The target, a cupin domain-containing protein from Natronincola ferrireducens: MMGEGCEGELEAIHLEGNQSNSMSFHSREEFSQNVEAIYCVKGQVKLKISIDNSMILDEGDIILITKKGNFSDLQLEMYNLKDEKAHLIRTSIHY

The starting binder, a nanobody numbered sequentially along its chain: DVQLVESGGGLVQAGGSLRLSCAASGFTFSDYNMYWGRQAPGKGREWVSGITSDGSRRAYASSVKGRFTISRDNAKNTLYLQMNNLKPEDTALYYCVKTRGPTGIIIIDIDNDGYWGQGTQVTVSS

Co-folded model of the target and the binder:
């Protein structure tokens, strides 16, 4: 509920066919909410958020992943499920 | 008072099908995204499938995609999960969950802070 506003980061992600990538969540302890928005612009990817949470994003899918507090120990893993290059946009929002 | 009452669970053999229902009351059902979660014995809660308030977007955990179908009937205030080709690893207590936050986009809340119903047991024998 802080009145300090919000901050954001944006990243374009390109995965070659059958490639995987692992990255850390962007997380700011000074904010009460952390959000990762993942948009699959082209292709199909498997998104692994935690050991118990994974999902498949098809072209045109967008999801929000939300967590209070610190994301620092979480990894976001993406697996391109097709031979074709996948394109995604990742937006991190803190507020 | 928000109430979510799950039904349709039971014992079924591997390869079988079940349809879960969740009767919702105490809030304007059509204003909220909903999802199904599950918890197997000795394990944490797992997000299974979500659906936006108007039903326009749906998402599935990779372990169930292609086998499970989420749907909703806003006129009947009811959320559904059609489960086909069931496997022993689908054995769990299944919960209907009312989300928080914006509609129109599927939200995965790592903190599991939504409102969870009582659950309905699904047991898949081999």
């Amino acid at each position: 509920m802080m009145g300090e506003g919000c901050e954001g980061e944006l990243e374009a992600i390109h995965l070659e066919g059958n490639q995987s990538n692992s990255m850390s969540f962007h997380s700011r302890e000074e904010f009460s909410q952390n959000v990762e928005a993942i948009y699959c612009v082209k292709g199909q990817v498997k998104l692994k958020i935690s050991i118990d949470n994974s999902m498949i994003l098809d072209e045109g899918d967008i999801i929000l992943i939300t967590k209070k507090g610190n994301f620092s120990d979480l990894q976001l893993e993406m697996y391109n499920l097709k031979d074709e290059k996948a394109h995604l946009i990742r937006t991190s929002i803190h507020y | 008072d928000v109430q979510l009452v799950e039904s349709g669970g039971g014992l079924v053999q591997a390869g079988g099908s079940l349809r879960l229902s969740c009767a919702a009351s105490g809030f304007t059902f059509s204003d909220y995204n909903m999802y199904w979660g599950r918890q197997a014995p000795g394990k944490g809660r797992e997000w299974v499938s979500g659906i936006t308030s108007d039903g326009s977007r749906r998402a599935y955990a990779s372990s169930v995609k292609g086998r499970f179908t989420i749907s909703r009937d806003n006129a009947k205030n009811t959320l559904y999960l059609q489960m086909n080709n069931l496997k022993p690893e689908d054995t769990a207590l299944y919960y209907c969950v009312k989300t928080r936050g914006p509609t129109g986009i599927i939200i995965i809340d790592i903190d599991n802070d939504g409102y969870w119903g009582q659950g309905t047991q699904v047991t898949v024998s081999s």

The site lay mainly on the target's strands, around the stretch from Ile62 to Lys68. The binder's CDR3 ran alongside this stretch like an extra strand, with Ile106, Ile108 and Ile110 making backbone hydrogen bonds to target Leu64 and Thr66. Its run of isoleucines covered a largely hydrophobic surface, and its Asp111 and Asp113 formed salt bridges with target Lys67 and Lys68. Nearby, framework Trp47, Ser62 and Lys65 met the target between Ser54 and Asp58. All structures and outcomes here came from prediction rather than measurement, and real binding may differ.

With p.Ile105Gly + p.Ile106Gly, the binder was predicted to hold the target far more loosely than the starting design did. Ile105 had packed against target Ile62 and Leu64, while Ile106 had packed against Ile63 and paired with the Leu64 backbone. The mutant could not be placed reliably. Adjacent glycines remove hydrophobic surface and free the backbone, probably making an extended strand costlier to form. The starting design remained the incumbent.

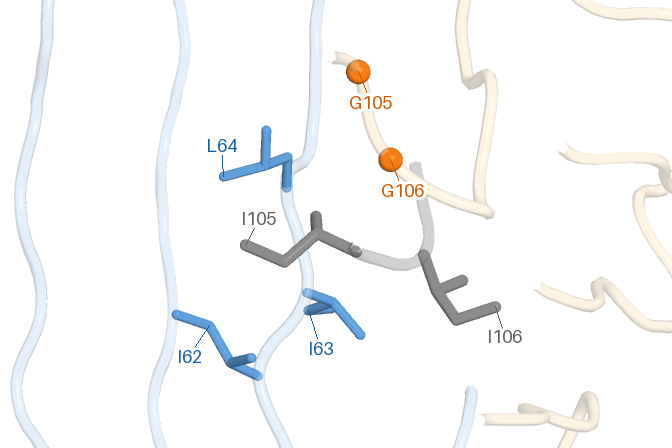
The p.Ile105Gly + p.Ile106Gly mutant laid onto the earlier pose by target Ile62, Ile63 and Leu64, with old side chains gray, new ones orange and target residues blue. Here and below, any dashes link polar atoms that lie close in one sampled model; only those that persist from model to model count as bonds in the text.

For the p.Arg57Lys + p.Ile107Ala mutant, predicted affinity stayed about level. In CDR2, Arg57 had hydrogen-bonded to the backbone of target Gly60, whereas Lys57 found no lasting partner. Ala107 only grazed target Leu64 and Thr66, where isoleucine had packed on Leu64. Binder Ile108 picked up target Ile63, and Ile105 let go of Ile62. Neither the arginine's bond nor bulk at 107 seemed essential, but the incumbent stayed.

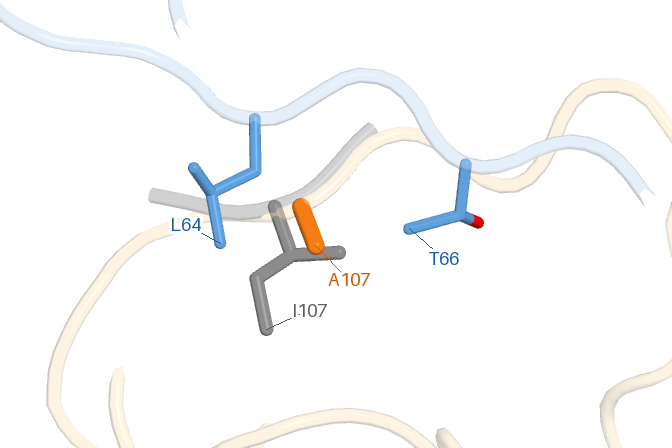
The p.Ile107Ala substitution beside target Leu64 and Thr66.

The effect of p.Ile106Val + p.Ile107Leu was to weaken modelled binding. Val106 kept the backbone bond to target Leu64 but, a carbon shorter, no longer packed on Ile63. Leu107 lay against target Thr66 instead of Leu64. Thinner cover of the hydrophobic strand may have contributed, though the substitutions could not be judged separately. Neither was kept.

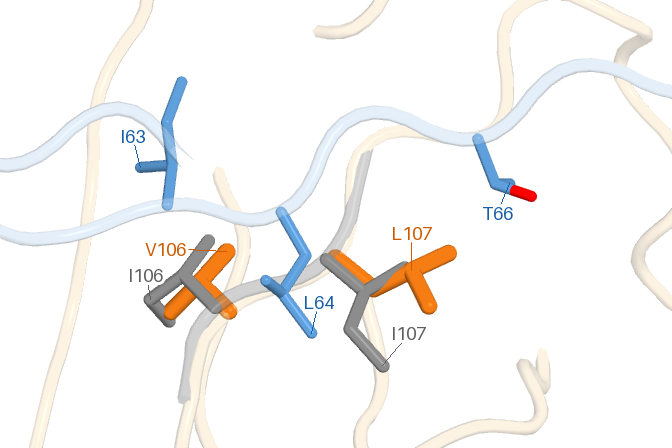
The p.Ile106Val + p.Ile107Leu pair with target Ile63, Leu64 and Thr66.

Following p.Ile106Trp + p.Ile108Leu, predicted binding was greatly reduced. Both isoleucines had paired with the target's backbone, and Ile108 had also packed on target Ile49 and Met55. No trustworthy arrangement emerged for the mutant, which was dropped. The indole may have been too bulky beside target Ile63, and leucine lacks the beta branching that favors a strand.

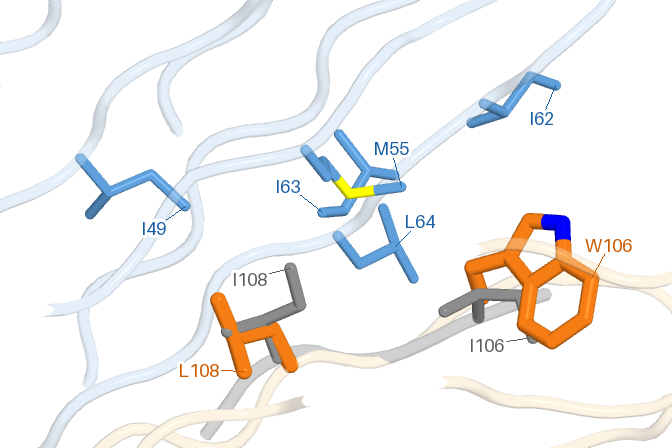
The p.Ile106Trp + p.Ile108Leu pair near target Ile49, Met55, Ile62, Ile63 and Leu64.

Carrying p.Ile105Tyr + p.Ile110Leu, the binder was expected to bind more strongly. Tyr105 packed on target Ile62 and Leu64, just as isoleucine had. Leu110 retained the backbone bond to target Thr66 and the packing on Phe25, Ile49, Ile65 and Lys67, but lost Leu74. The contacts alone did not explain the gain, although a broad ring or a differently branched chain might have fitted these surfaces better. This mutant became the incumbent.

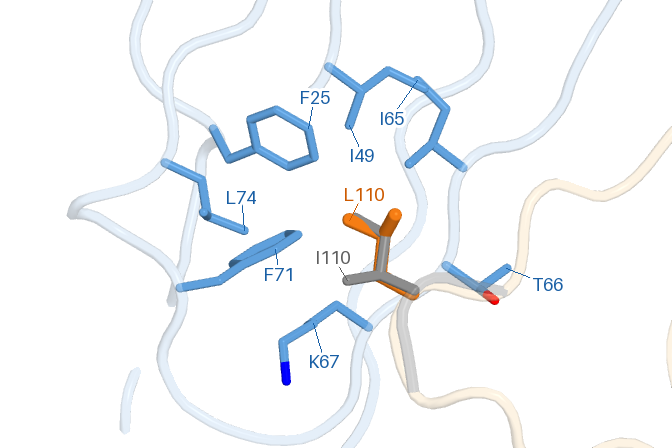
The p.Ile110Leu substitution among target Phe25, Ile49, Ile65, Thr66, Lys67, Phe71 and Leu74.

As for p.Pro102Gly + p.Ile107Met, the modelled hold on the target was looser than the new incumbent's. Pro102 had only brushed target Leu64, and Gly102 made no persistent contact. Met107 reached target Thr66 as well as Leu64, and binder Ile106 gained a backbone bond to target Ile62. Those additions did not account for the decline, which may have reflected greater flexibility in the loop. The pair was set aside.

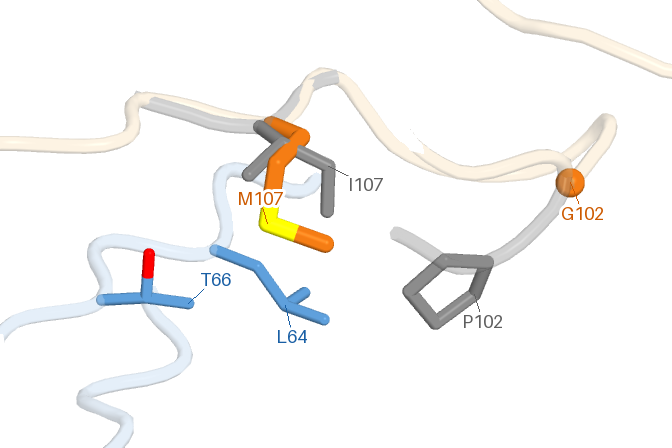
The p.Pro102Gly + p.Ile107Met pair with target Leu64 and Thr66.

For the p.Ile107Val + p.Asp111Ala mutant, computed affinity fell steeply. Val107 still packed on target Leu64. Asp111 had packed against target Lys67 and Lys68, forming a salt bridge with the former and a hydrogen bond to the backbone of the latter; Ala111 kept only the packing on Lys68. Binder Ile108 also lost target Ile65, which it touched in the incumbent. Removing a carboxylate from this basic patch was the likelier cause, and the incumbent stood.

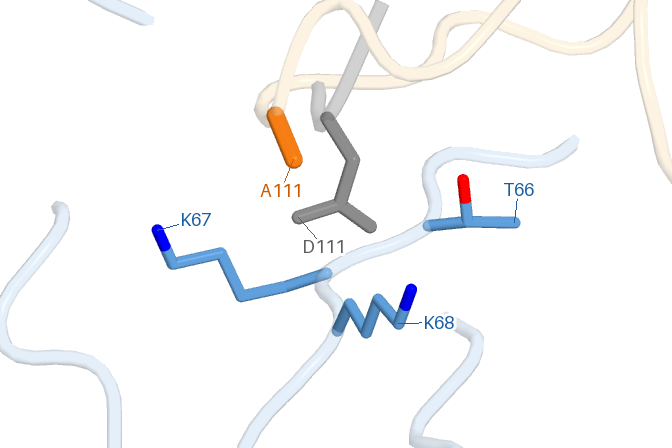
The p.Asp111Ala substitution beside target Thr66, Lys67 and Lys68.

What p.Ile108Leu + p.Asp111Glu did to predicted binding was to weaken it severely. Leu108 kept its backbone bonds and its packing on target Ile49 and Ile65, but exchanged Met55 for Ile63. Glu111 preserved the salt bridge to target Lys67 while losing the bond to the Lys68 backbone. In the framework, Tyr60 gained a backbone bond to target Ile56, and Trp47 lost one the incumbent made to Asn53. Aspartate's shorter reach may have mattered as well as its charge, though Leu108 could equally have been responsible. Both were discarded.

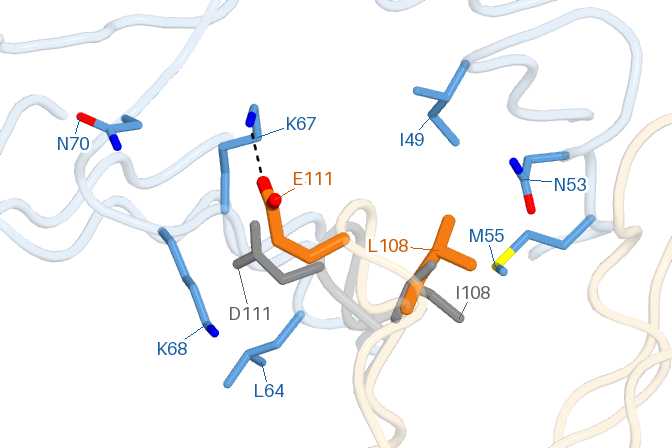
The p.Ile108Leu + p.Asp111Glu pair with target Ile49, Asn53, Met55, Leu64, Lys67, Lys68 and Asn70.

After p.Arg57Pro + p.Leu110Ile, modelled binding was much reduced. Pro57 gave up the bond to target Gly60, while the restored Ile110 had the same partners as leucine. Lys57 had lost that bond with little apparent cost, so proline may instead have distorted CDR2, or the reversion may have undone part of the earlier gain. The incumbent kept Arg57 and Leu110.

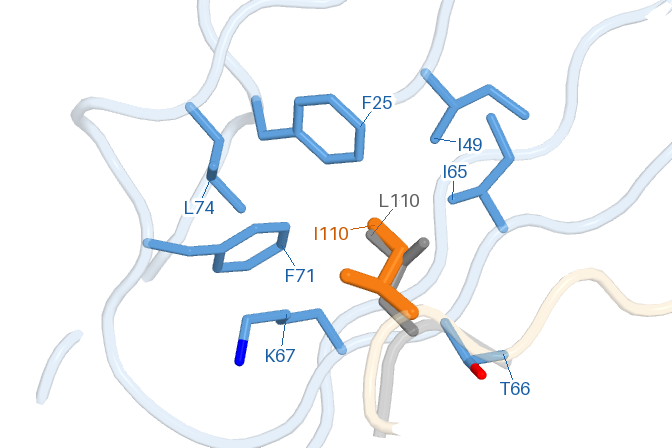
The p.Leu110Ile substitution among target Phe25, Ile49, Ile65, Thr66, Lys67, Phe71 and Leu74.

Given p.Ile106Ala + p.Asp109Pro, the binder was expected to bind far less strongly. Its position on the target became uncertain. Alanine removed most of the side chain that had met target Ile63. Asp109 had scarcely met target Thr66, but it lay between two residues bonded to that threonine's backbone, where a proline could plausibly have kinked the strand. Neither substitution went forward.

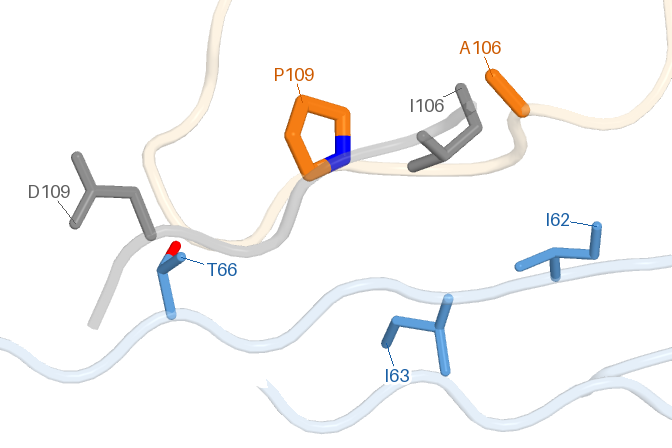
The p.Ile106Ala + p.Asp109Pro pair near target Ile62, Ile63 and Thr66.

With p.Ile106Met + p.Asp113Tyr, the predicted grip was far looser. No dependable pose was found, so the new contacts were unknown. Methionine put a long, flexible chain where isoleucine had packed on target Ile63, and tyrosine could not replace the salt bridge from Asp113 to target Lys68. Either might have done the damage, and the incumbent was unchanged.

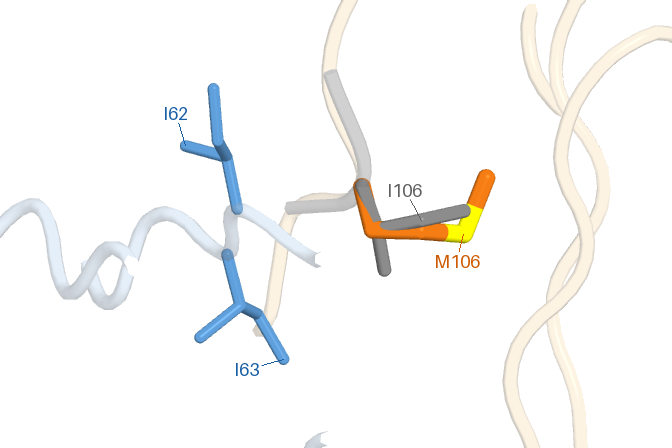
The p.Ile106Met substitution near target Ile62 and Ile63.

For the p.Pro102Ala + p.Leu110Lys mutant, expected affinity dropped sharply. It did not settle convincingly on the target and was not retained. Pro102 had offered only a glancing contact with target Leu64, whereas Leu110 had nestled among Phe25, Ile49 and Ile65. A positive charge in that hydrophobic pocket, next to target Lys67, was probably the greater liability.

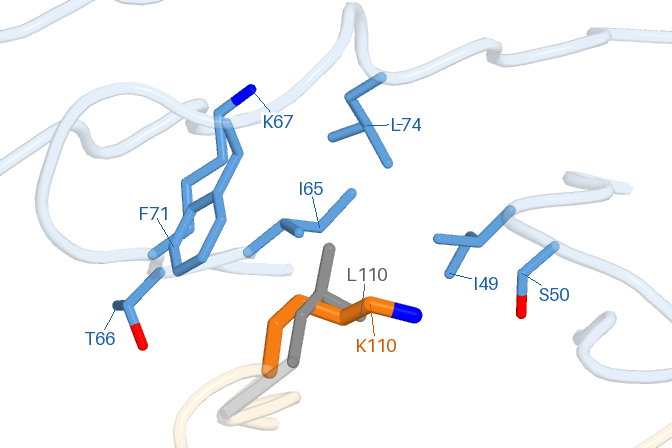
The p.Leu110Lys substitution near target Ile49, Ser50, Ile65, Thr66, Lys67, Phe71 and Leu74.

The effect of p.Pro102Met + p.Tyr105Thr was to weaken computed binding greatly. Met102 lost the proline's light touch on target Leu64. Thr105 packed on target Ile63 in addition to Ile62 and Leu64, while binder Ile108 lost Ile65. A small polar side chain may have covered this patch less well than the ring, or the loop may have missed its proline. The incumbent kept both original residues.

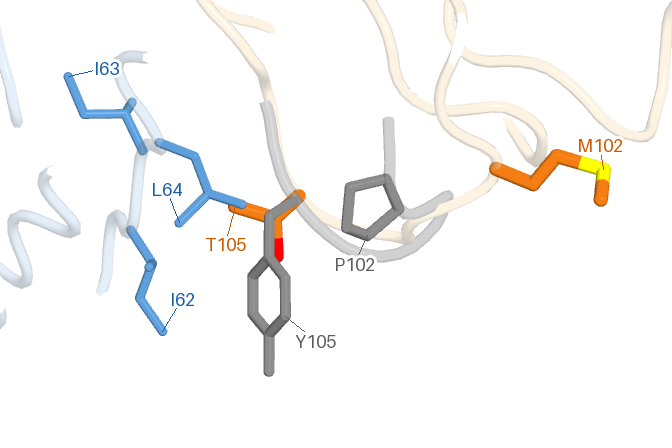
The p.Pro102Met + p.Tyr105Thr pair with target Ile62, Ile63 and Leu64.

Following p.Asp109Leu + p.Asp111Gly, predicted binding was drastically reduced. The complex could not be modelled with confidence, and the mutant was dropped. Asp109 had made little contact with target Thr66, but Asp111 had engaged both Lys67 and Lys68. Removing two acidic side chains near these lysines probably cost electrostatic attraction, and glycine may also have loosened the loop.

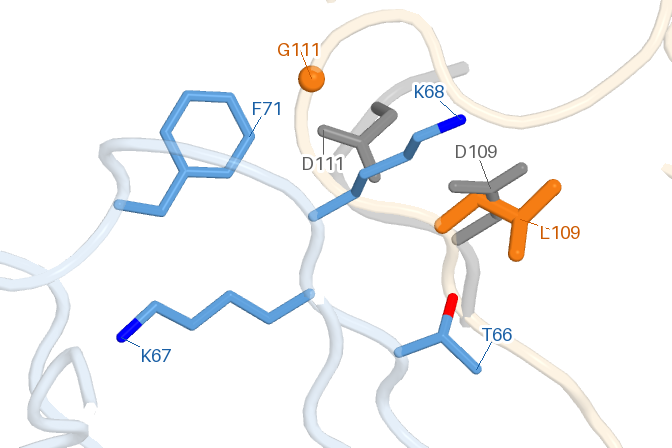
The p.Asp109Leu + p.Asp111Gly pair near target Thr66, Lys67, Lys68 and Phe71.

Bearing p.Arg57Asn + p.Ile106Leu, the binder was expected to bind much less strongly. Asn57 did not maintain the bond to target Gly60, and Leu106 kept its backbone bond to Leu64 without packing on Ile63. Binder Ile108 shifted from target Ile65 to Ile63, and Trp47 lost its bond to Asn53. Leucine may have supported the local backbone shape less well than isoleucine, though its share of the loss was unclear. The incumbent remained.

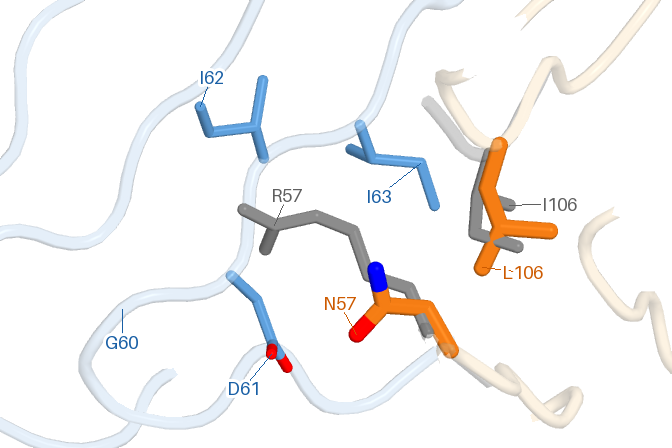
The p.Arg57Asn + p.Ile106Leu pair with target Gly60, Asp61, Ile62 and Ile63.

With p.Ile106Pro + p.Ile107Val, the binder was predicted to hold the target more tightly. Pro106 kept the backbone bond to target Leu64, necessarily through its carbonyl, but did not pack on Ile63. Val107 packed on both Leu64 and Thr66 of the target, and binder Ile108 took up Ile63 while leaving Ile49 and Ile65. Since Val106 and Leu106 had also lost Ile63, in mutants that fared worse, that contact alone could not explain the results at this position. Proline may have preset the backbone for pairing, with beta-branched valine supporting the strand. This mutant became the incumbent.

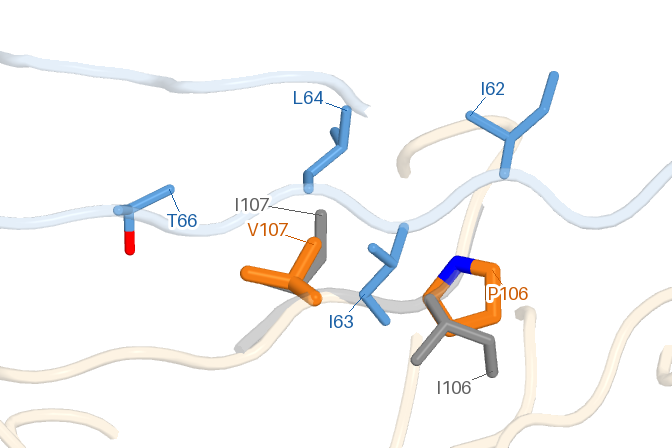
The p.Ile106Pro + p.Ile107Val pair with target Ile62, Ile63, Leu64 and Thr66.

The best design overall thus carried p.Ile105Tyr + p.Ile106Pro + p.Ile107Val + p.Ile110Leu. It was predicted to bind far better than the starting design, with moderate confidence in the modelled interface.

Its sequence: DVQLVESGGGLVQAGGSLRLSCAASGFTFSDYNMYWGRQAPGKGREWVSGITSDGSRRAYASSVKGRFTISRDNAKNTLYLQMNNLKPEDTALYYCVKTRGPTGYPVIDLDNDGYWGQGTQVTVSS

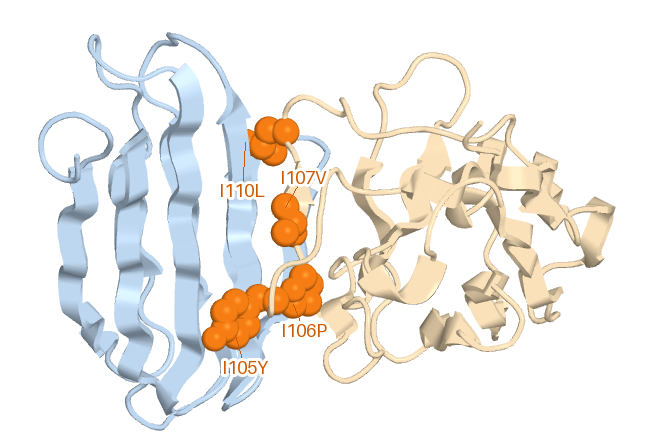
The whole final complex, with the target pale blue, the binder pale orange and the side chains that differ from the start as orange spheres.

Taken together, the predictions favored a CDR3 that paired with the backbone of target Leu64 and Thr66 and covered the hydrophobic surface around them. On the binder, that meant tyrosine at 105 over target Ile62 and Leu64, rigid proline at 106, compact valine at 107, isoleucine at 108, and leucine at 110 against target Ile49 and Ile65. Asp111 and Asp113 answered the target's Lys67 and Lys68, while framework Trp47, Ser62 and Lys65 held target Asn53, Ser54 and Asp58.

The predictions disfavored glycines in the pairing segment, large or flexible residues at 106, leucine at 108, proline at 109, lysine at 110, and any tested replacement of Pro102, Asp111 or Asp113. Because every substitution arrived with a partner, these preferences were inferences from pairs rather than isolated effects.